# Tuning a nanobody against a PilZ domain-containing protein

The target is a PilZ domain-containing protein from an unclassified Butyrivibrio.

Target sequence: MNITALAQGTELTVSTLIDNMPVNIKTKAISVMDDSLLVGPLKYHGQPIPAATQATAIAKMPSGISINFHLESVIPYENWNDTYYLLKGTEAISDADNQRKAERYVINALSKAVINHVTTTSAIIYDISIRGLSLLLGKSATAKAGDTIRLTFKPAGYTKAFEMNLTVVRNFKIGTYDAVGCKMRGIDSQLMTYILSVKKQKDEIKRAQSLSMVTVHDESAQDESNAVVQ

Starting nanobody, numbered sequentially along the chain: DVQLVESGGGLVQPGGSLRLSCAASGFTFSKADLGWFRQAPGKEREFIGSISAIGNIHFYAVSEKGRFTISRDNSKNTLYLQMNSLRPEDTAVYYCAARIRLTPTDPTRYWGQGTLVTVSS

Here is the predicted structure of the unmutated complex.
Amino acid sequence: MNITALAQGTELTVSTLIDNMPVNIKTKAISVMDDSLLVGPLKYHGQPIPAATQATAIAKMPSGISINFHLESVIPYENWNDTYYLLKGTEAISDADNQRKAERYVINALSKAVINHVTTTSAIIYDISIRGLSLLLGKSATAKAGDTIRLTFKPAGYTKAFEMNLTVVRNFKIGTYDAVGCKMRGIDSQLMTYILSVKKQKDEIKRAQSLSMVTVHDESAQDESNAVVQ
Amino acid sequence: DVQLVESGGGLVQPGGSLRLSCAASGFTFSKADLGWFRQAPGKEREFIGSISAIGNIHFYAVSEKGRFTISRDNSKNTLYLQMNSLRPEDTAVYYCAARIRLTPTDPTRYWGQGTLVTVSS
Repeated sequence: MNITALAQGTELTVSTLIDNMPVNIKTKAISVMDDSLLVGPLKYHGQPIPAATQATAIAKMPSGISINFHLESVIPYENWNDTYYLLKGTEAISDADNQRKAERYVINALSKAVINHVTTTSAIIYDISIRGLSLLLGKSATAKAGDTIRLTFKPAGYTKAFEMNLTVVRNFKIGTYDAVGCKMRGIDSQLMTYILSVKKQKDEIKRAQSLSMVTVHDESAQDESNAVVQ
Repeated sequence: DVQLVESGGGLVQPGGSLRLSCAASGFTFSKADLGWFRQAPGKEREFIGSISAIGNIHFYAVSEKGRFTISRDNSKNTLYLQMNSLRPEDTAVYYCAARIRLTPTDPTRYWGQGTLVTVSS
């Protein structure tokens, strides 16, 4: 599904990295302009956000179902009175397109990565499974197949951080962000329990949406970087 | 040479209607974003509304909620402003403007000379 198929007034949450921090910004669809969807202003700390060549968006459909989009561009459209945005993108495809052996869950969690025991950087865990995960790297960090990553993250509501030892198996891009597919070199029981709890939570949300046709929505703050579970 | 010439201004009573025209020449009219502005005495120039070149999308200032309508006729290279339910505070010089987005970093803006609208009993 192309993002230009969204009806006028559709609510969108656009997610992008600003200064290596994840930001979620709510907006609405206005109209189609060529191959792009025109949306309302996207602001962070009262300022229009910079152009992005990759981002994600979640559209809240009238049915209550949410649709995820990969955005290949987010471009300011300056109108005389305000800055609007042009979005290009397509519906994000599930695990089948990535040919993964284990089900993956999108978590968008902030983490700290140590690449090859040398380079320390912030990273986003885009998705996770019992076998591996995808990391979004900051613009200054690079990794390639065969590299090792020691990853630390603390899920919301947890008292301790998880530490994982990863091997990079592939490089790809999610927009302008370099991303790496990683396999776990091993998994402890507490991390396994966490991942299975994420699966259970996602399955329960899916079941509730199917039964009630009401939107499952939280009022998570957008005042600073946070991990927003999608 | 780029020219924008407004016409249709004049004296009108409160509650009346007026239609302004902006004749354009010297550029590809259909590829320009077009807008209407006004400036009351002693005030800064104020945005009224605009029409995009691509998608024909209409933007209006919040203050003009449904009283004003902007339209364009590409066959006549003319931009229009229909003003209804006029009030004394609508008294101003009205300007049309064009913006050509083919310019890379500093988009060029062109302005007309303005037409005076006076709303008075």

All structures and changes in binding described here are computational predictions, and none has been measured.

## Round 1: T103S/T108I

The double mutation T103S/T108I in the binder's CDR3 is expected to reduce affinity. Neither threonine makes a steady contact with the target, yet the variant cannot be placed on it reliably. The contacts do not explain the loss, although an effect on loop shape is possible. The starting design remains the parent sequence, the best so far and the basis for the next variant.

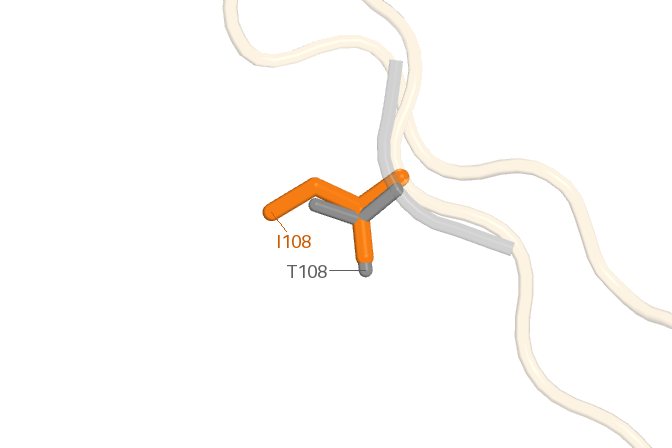
T108I is overlaid on the parent pose, with the old side chain gray and the new one orange; target residues, otherwise blue, are too distant to be drawn. These views use one predicted model apiece and draw its polar contacts as dashes; the text goes by what most predictions agree on, which may be fewer bonds.

## Round 2: S50F/R101F

Combining S50F in CDR2 with R101F in CDR3 is expected to reduce affinity sharply. In the parent sequence, Ser50 hydrogen-bonds to target Asn79, while Arg101 rests against target Tyr77 and bonds to the backbone of Glu78. Phenylalanine side chains can form neither bond, and the variant has no dependable binding mode. Lost polar contacts or crowding could be responsible, and the pair is dropped.

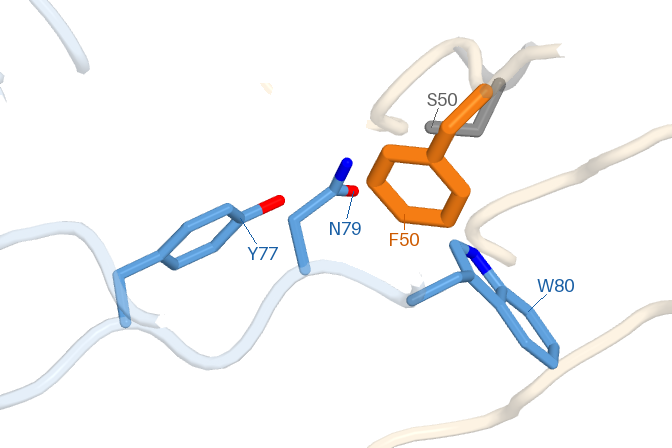
S50F is superimposed on the parent pose beside target Tyr77, Asn79 and Trp80.

## Round 3: I57V/R109D

The mutations I57V/R109D are expected to enhance affinity. In CDR2, the smaller Val57 keeps isoleucine's contacts with target Met33 and Leu38 but loses Ser31. In CDR3, Asp109 lies against target Trp80 as arginine did and adds a hydrogen bond to it. A carboxylate suits this site because it can accept a bond from the indole NH.

The binder shifts, bringing its Asp33 against Trp80 and breaking the salt bridge between its Arg99 and target Glu78. Neither mutation can be credited alone, and both enter the parent sequence.

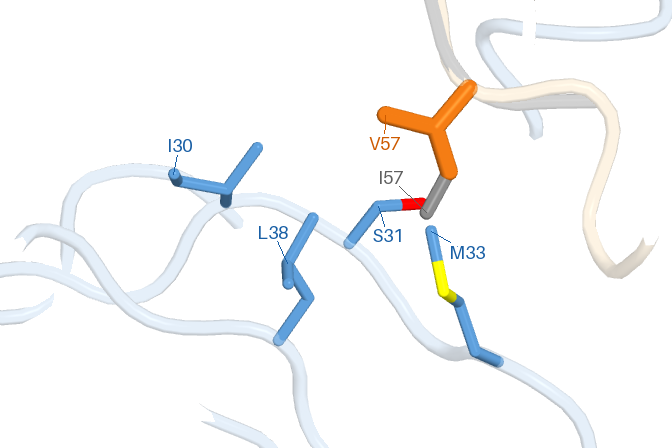
I57V is shown near target Ile30, Ser31, Met33 and Leu38, with the old binder overlaid on the new pose.

## Round 4: V57N

On its own, V57N is expected to reduce affinity. Asparagine trades valine's packing against target Met33 and Leu38 for a hydrogen bond to target Ser31. The pose moves, and binder Ile54 loses contact with target Asp34. One new bond apparently does not repay the cost of putting a polar amide beside a hydrophobic patch, so Val57 stays.

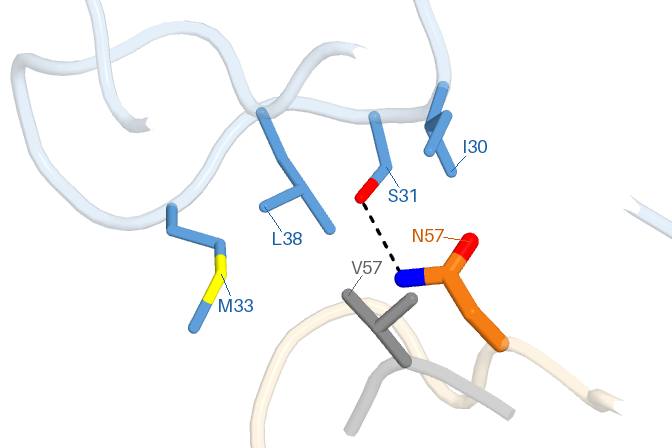
V57N appears with target Ile30, Ser31, Met33 and Leu38.

## Round 5: G55Y/F59L

A large reduction in affinity is expected from G55Y/F59L, both in CDR2. Gly55 only grazes target Val32, whereas Phe59 sits against target Leu38, Asn79 and Tyr84. No reliable complex emerges for the variant. Leucine may cover that surface less well than a flat ring, or the loop may need glycine's flexibility. Neither mutation is kept.

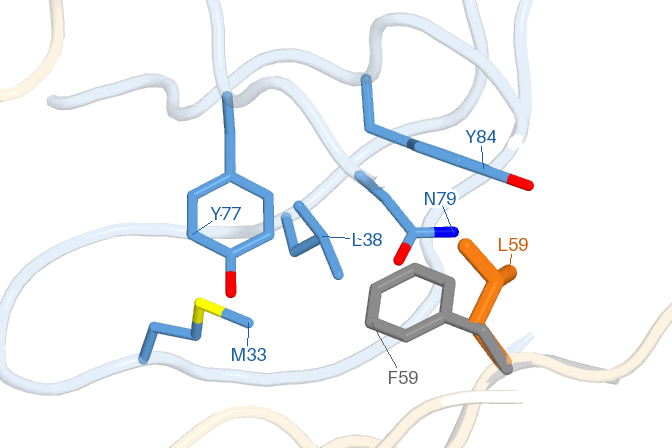
F59L is laid over the parent pose among target Met33, Leu38, Tyr77, Asn79 and Tyr84.

## Round 6: F59P

The single mutation F59P is expected to reduce affinity greatly. It removes the ring that meets target Leu38, Asn79 and Tyr84, and the binder's placement becomes uncertain. This result isolates position 59, but proline also restricts the backbone and lacks an amide hydrogen, so the damage may go beyond lost packing. Phe59 is retained.

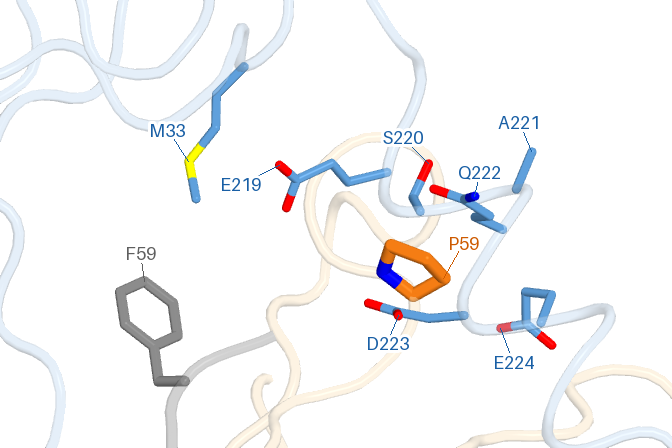
F59P is overlaid on the parent pose, with target Met33 and Glu219 through Glu224 drawn.

## Round 7: A98I/R99L

In CDR3, A98I/R99L is expected to reduce affinity severely. Ala98 has only a glancing contact with target Trp80, while Arg99 lies along that tryptophan and hydrogen-bonds to the backbone of target Glu78. The variant finds no convincing pose. Position 99 may need a long side chain with a polar tip, or isoleucine may be too bulky at 98. The parent sequence stands.

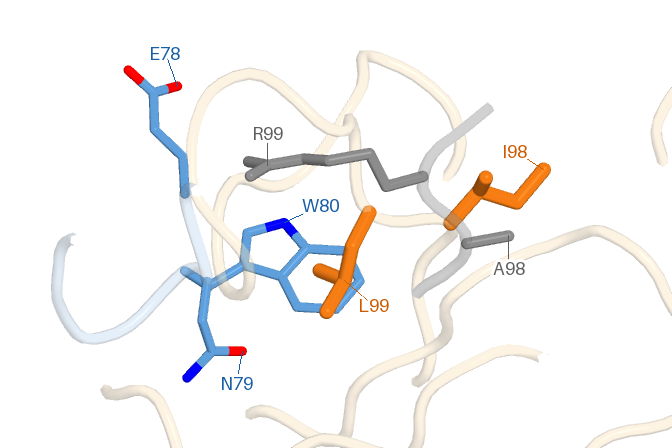
A98I/R99L is superimposed on the parent pose next to target Glu78, Asn79 and Trp80.

## Round 8: S52L/R99K

The pair S52L/R99K is expected to enhance affinity. In CDR2, Ser52 brushes target Met33 and Tyr77, and leucine makes similarly light contacts with Leu38, Tyr77 and Asn79. Lys99 gives up arginine's bond to the target Glu78 backbone, but stays against Trp80 and also meets Asn79.

As the pose adjusts, target Tyr77 gains packing from binder Asp33 and a hydrogen bond from binder Arg101, and Val57 moves from target Met33 to Ile30. Binder Asp33 and Ile54 lose their respective contacts with target Trp80 and Asp34. The benefit may come from closer engagement of Tyr77, though the mutations' shares are unknown. Both are carried forward.

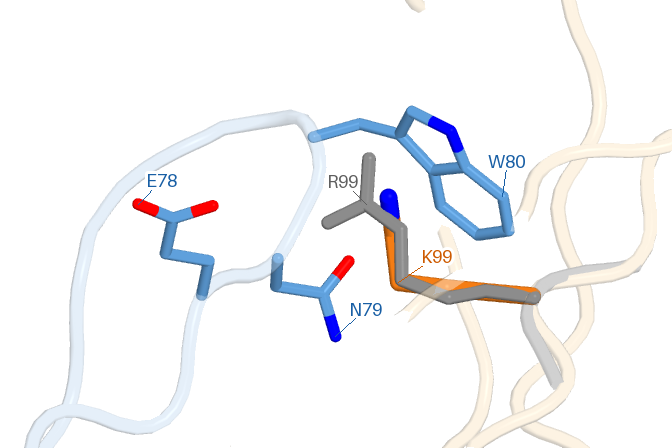
R99K is shown with target Glu78, Asn79 and Trp80, with the old binder placed on the new pose.

## Round 9: P107Y

Introducing P107Y into CDR3 is expected to enhance affinity. Proline scarcely reaches target Glu78, whereas tyrosine both packs against it and hydrogen-bonds to it. A ring ending in a hydroxyl can match glutamate's nonpolar stem and charged tip, which plausibly explains the gain. In the shifted pose, binder Asn56 forms a backbone-to-backbone bond with the target's terminal Gln230, binder His58 contacts that same residue, and Phe59 settles against target Asn79. Tyr107 joins the parent sequence.

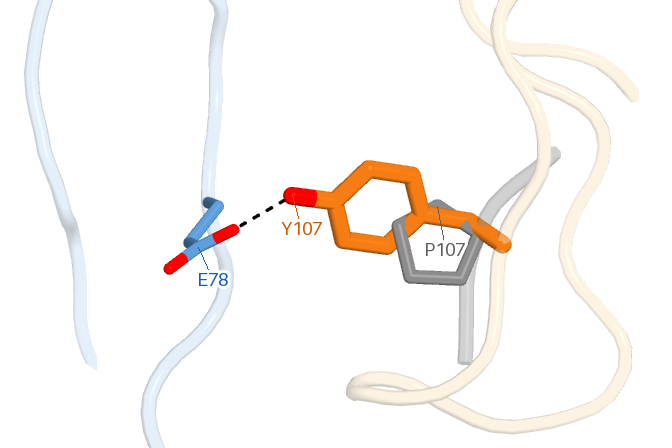
P107Y is drawn beside target Glu78.

## Round 10: V57Y

With V57Y, affinity is expected to fall steeply. Tyrosine contacts target Ile30 just as valine does, but the binder moves: its Leu52 loses packing with target Tyr77, and Asn56 and His58 part from target Gln230. The large ring seems to fit only by displacing its neighbors, so valine is kept.

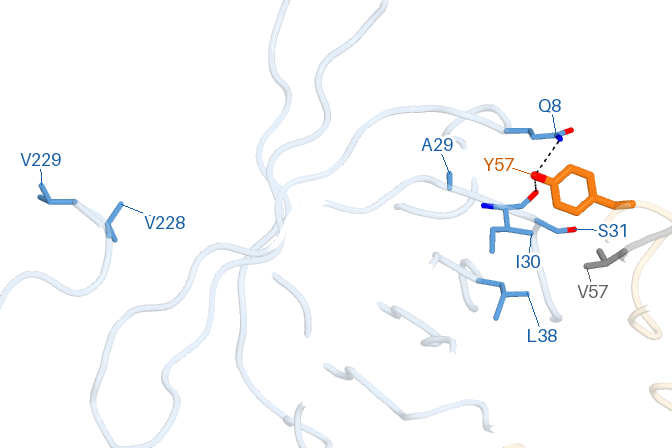
V57Y is shown with nearby target residues, including Ile30, Ser31 and Leu38.

## Round 11: G35M/N56I

Together, G35M in CDR1 and N56I in CDR2 are expected to reduce affinity. Methionine packs against target Trp80, which glycine hardly touches, but binder Ala97 loses its own contact with that ring, suggesting competition for space. Ile56 gives up asparagine's packing and backbone bond with target Gln230 and merely skims target Ser31. The two effects cannot be separated, and both mutations are set aside.

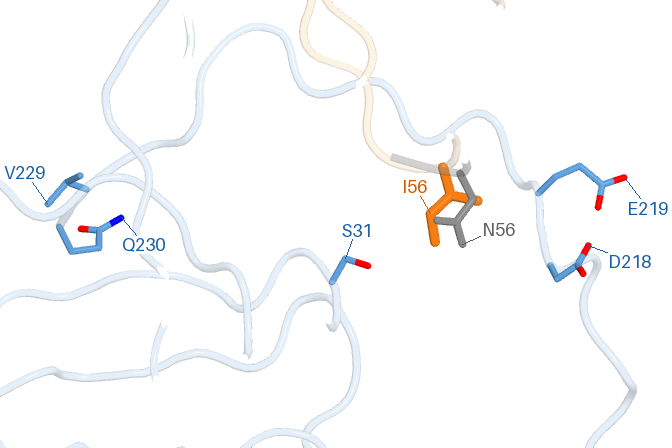
N56I appears with target Ser31, Asp218, Glu219, Val229 and Gln230.

## Round 12: K99W/R101Y

The mutations K99W/R101Y are expected to reduce affinity by a wide margin. In the parent sequence, Lys99 leans on target Trp80, and Arg101 packs against target Tyr77 while bonding to both it and the Glu78 backbone. The variant yields no trustworthy pose and is discarded. As in rounds 2 and 7, exchanging flexible, basic side chains here for more hydrophobic ones may spoil the fit to this partly polar surface.

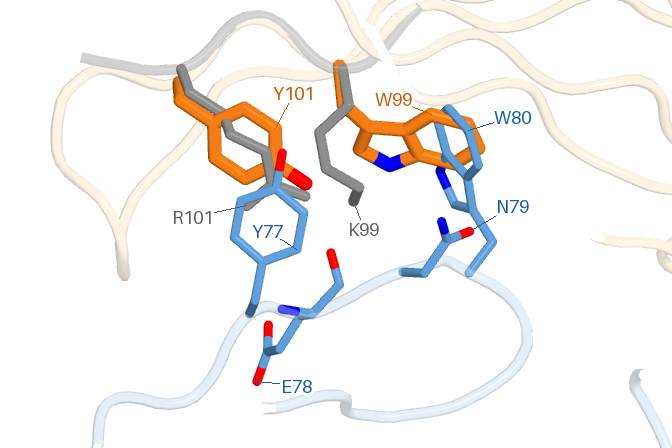
K99W/R101Y is overlaid on the parent pose by target Tyr77, Glu78, Asn79 and Trp80.

## Round 13: K99R/Y107R

Affinity is expected to stay about the same with K99R/Y107R. Arg99 keeps the contact with target Trp80 and restores the bond to the Glu78 backbone. Arg107 still packs against Glu78, with a salt bridge replacing tyrosine's hydrogen bond. The mutations may each be neutral or may offset one another. The parent sequence is unchanged.

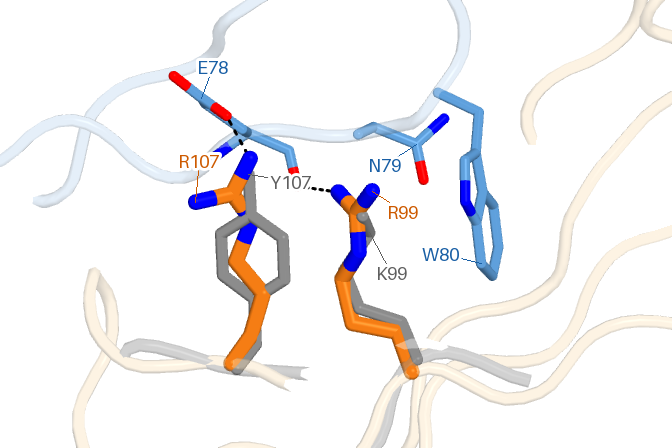
K99R/Y107R is drawn with target Glu78, Asn79 and Trp80.

## Round 14: N56T/K99R

The combination N56T/K99R is expected to enhance affinity. Arg99 again adds a bond to the target Glu78 backbone while staying against Trp80. Thr56 loses asparagine's contacts with target Gln230 and only lightly touches Ser31, so the Gln230 bond appears dispensable. Arginine's extra bond may help, but K99R is never tested alone and threonine may contribute too. Both mutations are adopted.

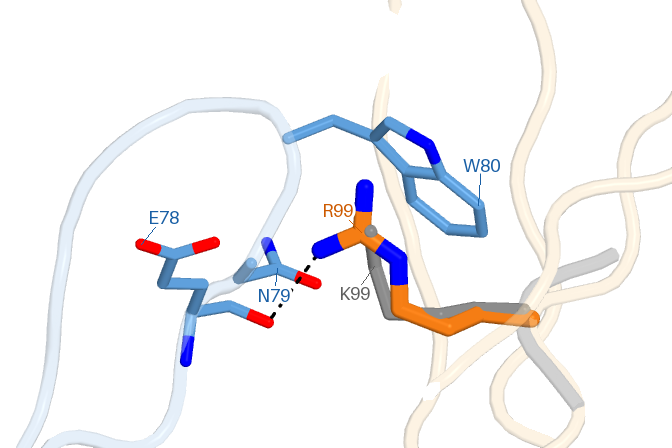
K99R is shown alongside target Glu78, Asn79 and Trp80.

## The resulting design

The best design overall comes from round 14. It carries S52L/N56T/I57V/P107Y/R109D relative to the starting nanobody and is predicted to bind far better.

Final sequence: DVQLVESGGGLVQPGGSLRLSCAASGFTFSKADLGWFRQAPGKEREFIGSILAIGTVHFYAVSEKGRFTISRDNSKNTLYLQMNSLRPEDTAVYYCAARIRLTPTDYTDYWGQGTLVTVSS

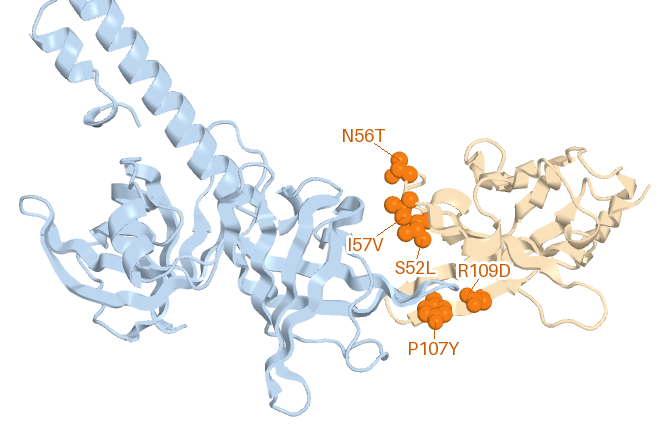
The final complex has the target in pale blue and the binder in pale orange, with orange spheres marking side chains that differ from the start.

## What the target wants from a binder

The predictions favor a binder that surrounds target Trp80 and makes hydrogen bonds along Tyr77, Glu78 and Asn79. Framework Phe37 and Phe47 pack around the tryptophan with Ser50, Ala97 and Arg99, while Asp109 offers it a hydrogen-bond acceptor. Binder Asp33 and Arg101 bond to Tyr77, both arginines bond to the Glu78 backbone, and Ser50 bonds to Asn79. Position 107 favors a side chain able to reach and bond with Glu78, and tyrosine there is the only gain traced to a single mutation.

In CDR2, the preferred residues are a compact hydrophobic valine at 57, against target Ile30, and an aromatic phenylalanine at 59, against target Asn79 and Tyr84. Leu52 adds packing on Tyr77.

The clearest choices to avoid are asparagine or tyrosine at 57 and proline at 59. Paired mutations also argue, less directly, against a bulky ring at 50 and against hydrophobic or aromatic replacements for the long, basic side chains at 99 and 101.